Substitutions in a nanobody modelled against a bacterial ParE-like toxin

The target was a bacterial ParE-like toxin domain-containing protein.

Target sequence: MKIARTRSFKKEYEKLEVMMRDAVDKKLILLLKNSRHPSLRFKKVKGHAGIWEISITMHYRLLLLIEDNCYTMLRIGTHDILNKI

Starting nanobody, numbered sequentially along the chain: DVQLVESGGGSVQAGGSLRLSCAASGKTFSIITMGWFRQAPGKEREGVAAGDRSDGDTYYADSVKGRFTVSLDNAENTVYLQMNSLKPEDTALYYCAASRIFSGLWNRREAYDYWGQGTQVTVSS

Computed backbone of the complex, before any changes:
């Protein structure tokens, strides 16, 4: 699996504090190693075909698109990002 | 499944220049970030510079800004480190590293999946 990102994701990620960026990176490494790991809480986003969610922390979520061999990082933020899509 | 081979290390006098190269081979399509770390004796390995293949962005440690330039040749799967105005403090074993993820923590070794063997840089006063 390959990873890509949108400009929105890059901008949101760069605004995160250092410890949150570290948490994101660790979860992306885990996603590449074992996409079924329970801590990811990997699930489909209702009403948005092809969009998936993983949990970074209790409050932070990452939205991604899954295409052939590619995870595209779409958004990163608190629960509120689910309301903006 | 990815091999990294550094070259270009050596000895120079203070104020001199060196150019390091790191060639990647194997399953290189998945590599997004390539970077350079260094470790002096008795010190922790520290991030020096990195480049993102997807957008061309580059990152530098404050101690090397303006003196070092990282560049990427995606066609050759190679990252370079041009080191100018070298100081004795730059003396270290320099490692190439590569990552399958984007890293806003480009200077954190945990973000990198693949590592080279290192190439020695020695700067005499």

All structures and effects on binding described here were computed rather than measured, each outcome reflecting how favorably a structure prediction rated the interface.

1. Phe102Glu, in the binder's CDR3, came out behind the starting design in the prediction. An aromatic side chain became an acidic one, but neither design could be placed reliably on the target, so contacts offered no explanation.

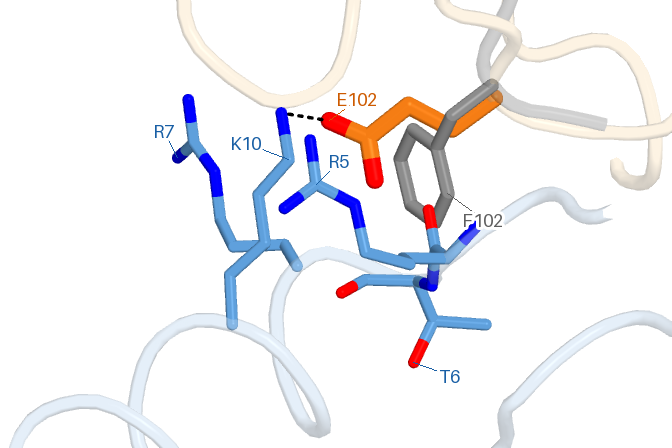
Phe102Glu near target Arg5, Arg7 and Lys10, with the old binder laid onto the new pose; in close-ups, old side chains are gray, new ones orange and target residues blue. Throughout, dashed lines are the polar contacts of just the one model drawn; the text counts only contacts that most of the models share.

2. With Ile101Ala, also in CDR3, the prediction fell behind the start. Alanine offered less hydrophobic surface for burial, although the uncertain pose left open whether that mattered.

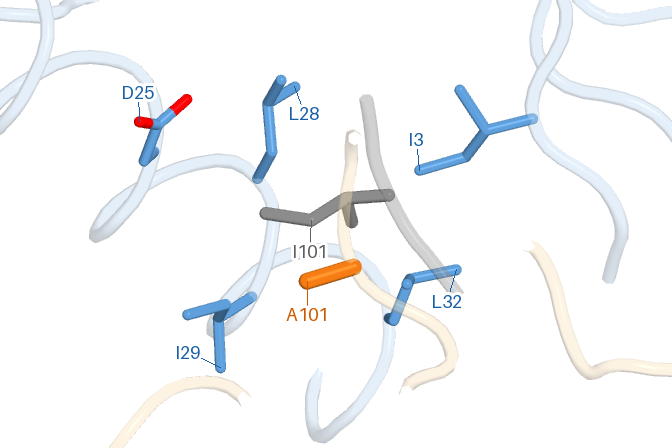
Ile101Ala with target Ile3, Leu28, Ile29 and Leu32.

3. Asp52Gly in CDR2, combined with Phe102Met and Ser103Lys in CDR3, came out behind. The variant lost an acid and an aromatic ring and gained a positive charge. Its placement remained doubtful, and no single substitution could be blamed.

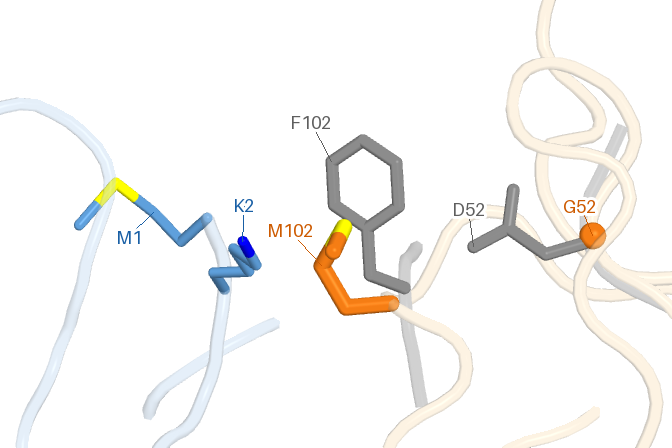
Phe102Met and Asp52Gly with target Met1 and Lys2, the old binder laid onto the new pose.

4. Phe102Val trailed the starting design in the prediction. Valine kept the position hydrophobic but was smaller and branched close to the backbone. No dependable pose showed what had been lost.

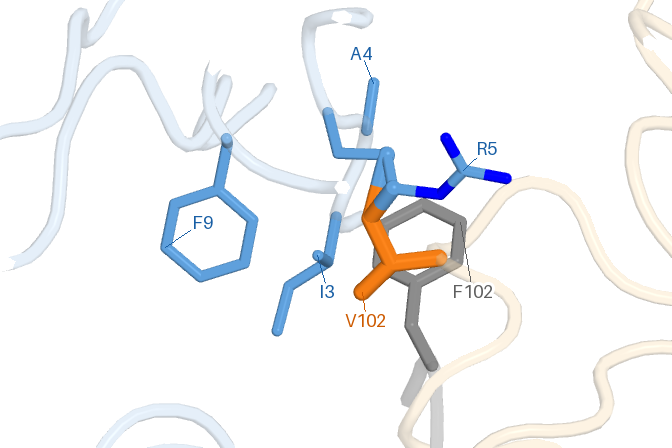
Phe102Val with target Ile3, Ala4, Arg5 and Phe9.

5. Ile32Asn in CDR1, Ser54Asp in CDR2 and Ile101Val in CDR3 together came out about level with the start. With the pose still unresolved, this said little about tolerance at any of these positions. The starting sequence remained the working design.

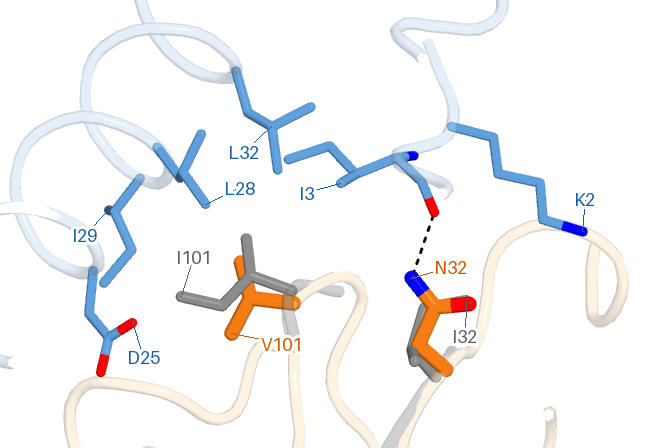
Ile101Val and Ile32Asn with target Lys2, Ile3, Ile29 and Leu32.

6. A variant carrying Ile32Glu, Arg100Trp and Ile101His came out behind. It made two hydrophobic positions polar and exchanged a flexible cation for a bulky ring, but yielded no trustworthy contacts to interpret.

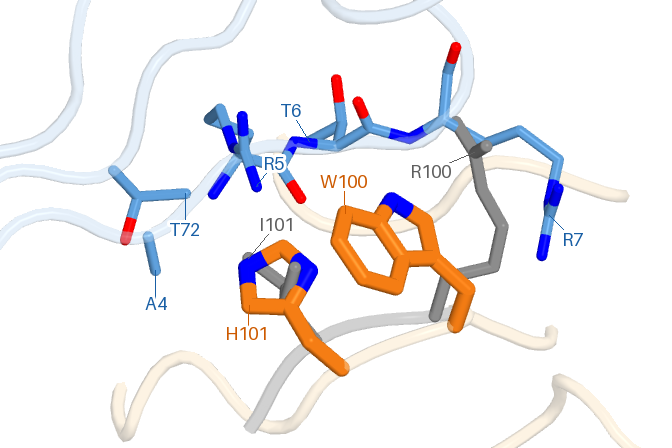
Ile101His and Arg100Trp near target Ala4, Arg5 and Arg7, the old binder laid onto the new pose.

7. Asp55Gly, in CDR2, came out far ahead in the prediction and became the working design. The nanobody now took a credible pose, yet Gly55 made no consistent contact with the target. The benefit was presumably indirect, perhaps because glycine allowed a backbone turn that aspartate disfavored, or because a charge was removed.

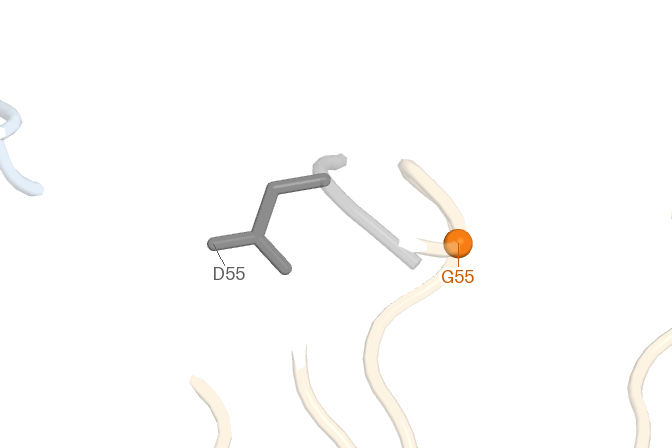
Asp55Gly, with the old binder laid onto the new pose and no target residue near enough to draw.

8. Ile101Phe, Phe102Leu and Ser103Ala together fell far behind the working design. Binder Ile101 had rested against target Ile3, Ile29 and Leu32. Phe102 had formed a backbone-to-backbone hydrogen bond with target Ile3 and packed against Ile3, Ala4, Arg5, Phe9 and Leu28, while Ser103 only grazed Arg5. The variant had no reliable pose, suggesting that this hydrophobic patch required particular shapes, though the three effects could not be separated.

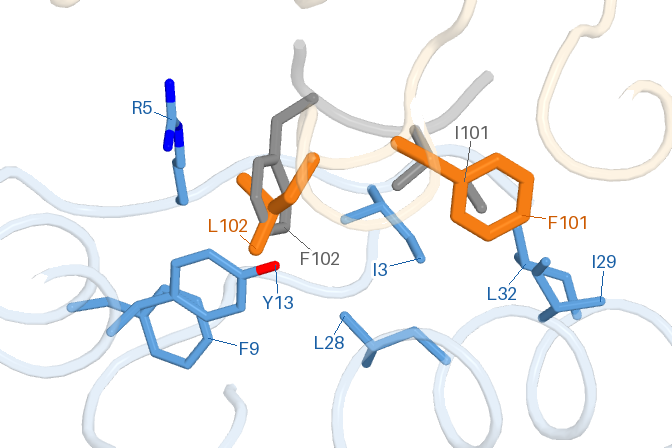
Phe102Leu and Ile101Phe with target Ile3, Phe9, Leu28, Ile29 and Leu32.

9. For Leu105Ile, in CDR3, the prediction dropped far behind. Leucine had lain against target Asp25 and Ile29, and its isomer left the placement uncertain. Moving the branch nearer the backbone may have disturbed the loop as it stood in this design.

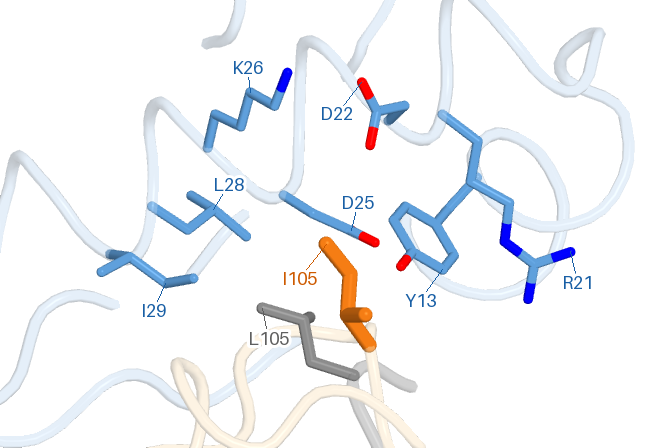
Leu105Ile near target Asp25, Leu28 and Ile29, the variant laid onto the earlier design's pose.

10. Gly104Asp, in CDR3, came out far behind. Glycine had only brushed target Arg5 and Tyr13, and with aspartate the pose was no longer dependable. The loop in this background may have been unable to accommodate a charged side chain there.

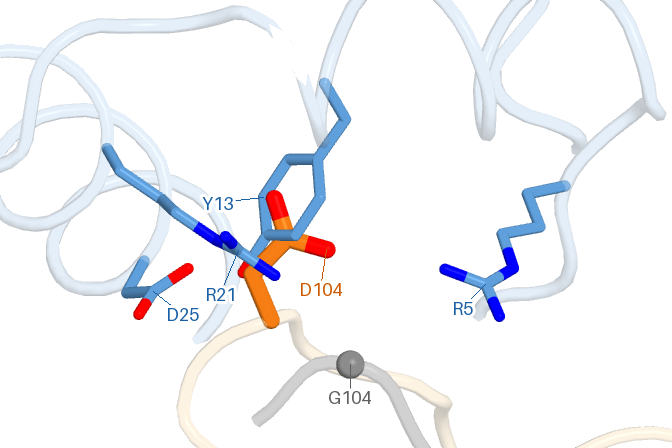
Gly104Asp near target Arg5, Tyr13, Arg21 and Asp25, the variant laid onto the earlier design's pose.

11. Ser30Glu in CDR1, with Leu105Ile and Asn107Pro in CDR3, moved ahead in the prediction and became the working design. Ser30 had grazed target Lys2, and Glu30 lightly touched Met1, Lys2 and Asn69. Ile105 kept leucine's contact with Asp25 but not Ile29, and position 107 had no stable contact before or after. Elsewhere, the backbone of binder Phe29 gained a hydrogen bond to target Lys2, Ile101 reached Leu28, and Arg108 packed against Ile29. Since Leu105Ile alone had fared badly, its partners apparently changed its setting, perhaps through proline restraining the loop, but neither was tested alone.

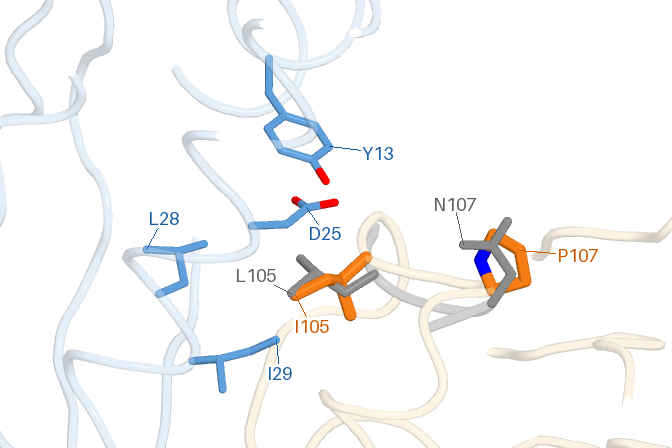
Leu105Ile and Asn107Pro with target Tyr13, Asp25, Leu28 and Ile29.

12. Tyr59Asp, in CDR2, left the variant far behind the working design. Tyrosine had hydrogen-bonded to target Arg5, and without it no convincing pose emerged. Although an acid might seem to suit arginine, aspartate probably lacked the reach or bulk of the ring.

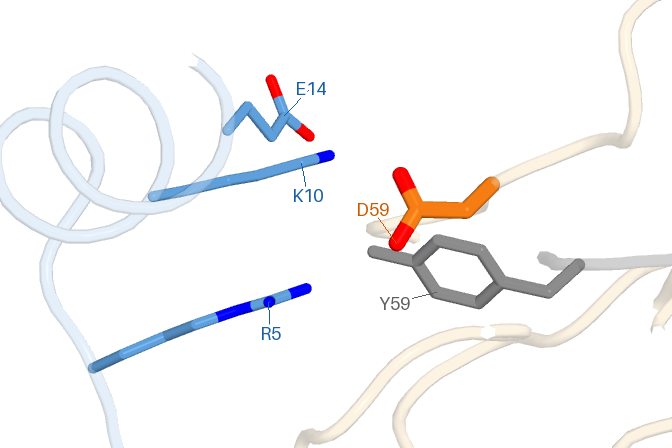
Tyr59Asp with target Arg5, Lys10 and Glu14.

13. Gly104Phe came out behind. The backbone of Gly104 had hydrogen-bonded to target Tyr13, whereas phenylalanine packed against Lys10 and Tyr13. Binder Asp57 lost its contact with Lys10, Tyr59 its hydrogen bond to Arg5, and Phe102 its packing on Tyr13. The ring seemed to win its contacts by displacing its neighbors.

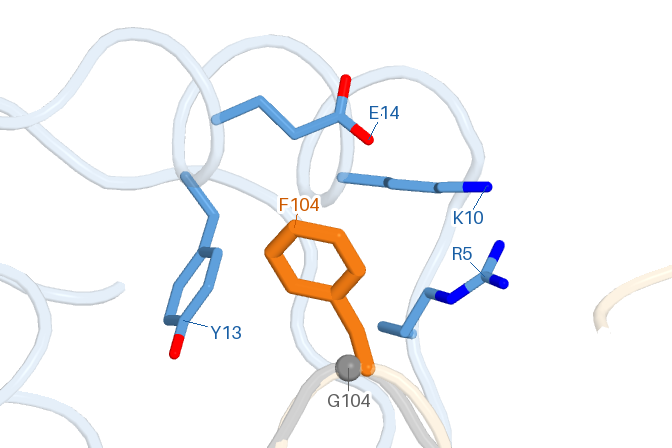
Gly104Phe with target Arg5, Lys10, Tyr13 and Glu14.

14. Tyr59Thr, Arg100Gln and Ile105Asn jointly came out far behind. Binder Tyr59 had bonded to target Arg5, and Ile105 had touched Asp25. Arg100 had packed against Lys2 and Leu32 while its backbone hydrogen-bonded to that of Ile3. With smaller polar residues at these sites the pose became unreliable, plausibly through lost reach and packing, though no one substitution was isolated.

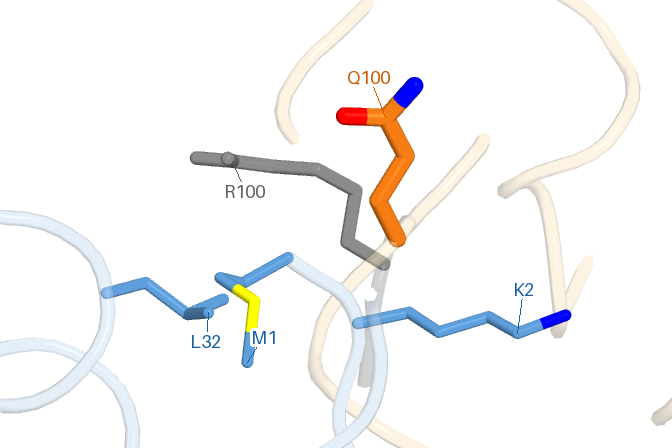
Arg100Gln near target Met1, Lys2 and Leu32, the variant laid onto the earlier design's pose.

15. Gly104Ser finished roughly level in the prediction and was not carried forward. In place of glycine's backbone hydrogen bond to target Tyr13, serine packed against that ring and made a backbone hydrogen bond to Arg21. Binder Tyr59 lost its bond to Arg5. Gains and losses appeared to balance, indicating room for a small side chain.

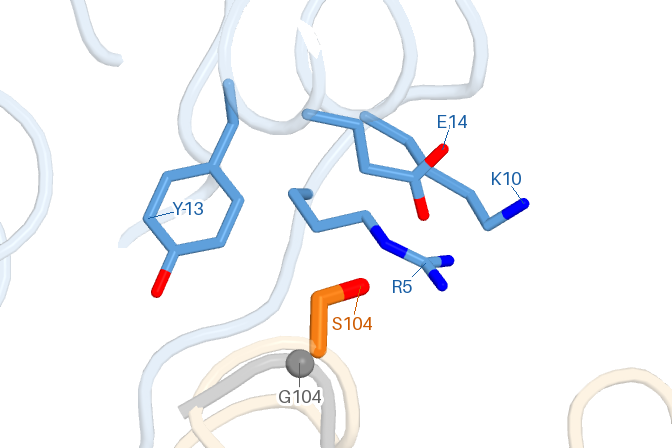
Gly104Ser with target Arg5, Lys10, Tyr13 and Glu14.

16. Gly104Asp, now made in the design carrying Glu30, Ile105 and Pro107, came out ahead and was kept. Aspartate gave up glycine's backbone bond to target Tyr13 but packed against that residue and formed salt bridges with Arg5 and Lys10, which probably outweighed the nearby like charge of Glu14. Binder Tyr59 switched its hydrogen bond from Arg5 to Lys10, and Asp57 lost its packing on Lys10. The contrast with variant 10 suggested that the intervening substitutions had positioned the loop so that an acid could reach these basic residues.

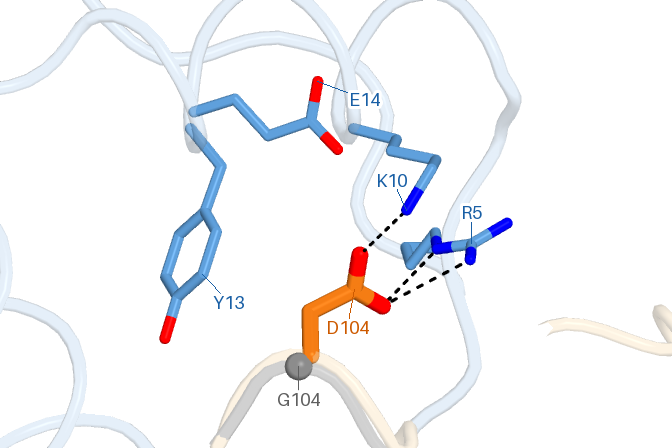
Gly104Asp with target Arg5, Lys10, Tyr13 and Glu14.

The best design overall was variant 16, carrying Ser30Glu, Asp55Gly, Gly104Asp, Leu105Ile and Asn107Pro. It came out far ahead of the start in the prediction, with a confidently modelled interface.

Its sequence was: DVQLVESGGGSVQAGGSLRLSCAASGKTFEIITMGWFRQAPGKEREGVAAGDRSGGDTYYADSVKGRFTVSLDNAENTVYLQMNSLKPEDTALYYCAASRIFSDIWPRREAYDYWGQGTQVTVSS

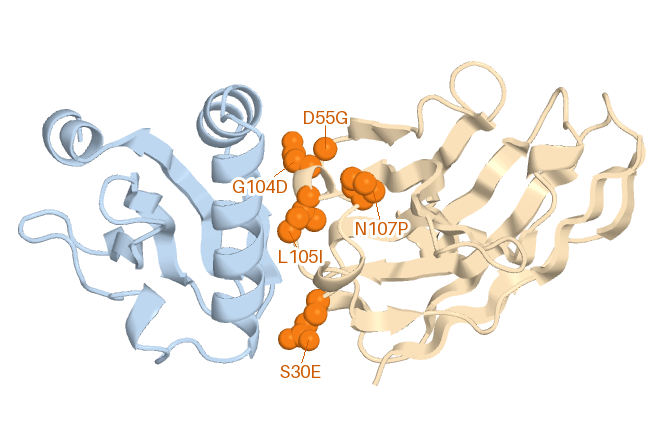
The whole final complex, with the target pale blue, the binder pale orange and side chains that differ from the start as orange spheres.

The predictions favored a binder whose CDR3 paired with the target's N-terminal strand and covered the adjoining helices. Binder Arg100 and Phe102 made backbone hydrogen bonds with target Ile3, while Phe29 and Glu30 bonded to Lys2 and Met1. The hydrophobic center appeared to suit a branched aliphatic residue at binder position 101, against target Ile3, Leu28, Ile29 and Leu32, and an aromatic ring at 102, reaching Phe9 and Tyr13. Binder Ile32 and Ala111 extended this packing.

Around that center, the models favored complementary charge. Binder Asp57 and Asp104 met the basic patch of target Arg5 and Lys10, supported by the long hydrogen-bonding side chain of Tyr59, while binder Arg108 paired with target Asp22 and Asp25. Glycine was preferred over aspartate at binder position 55, despite making no steady contact. The predictions argued against shrinking Phe102 or Ile101, shortening Tyr59, or placing a bulky ring at 104. They also cautioned against transferring Asp104 or Ile105 in isolation, since each was favored only in designs that also contained Glu30 and Pro107.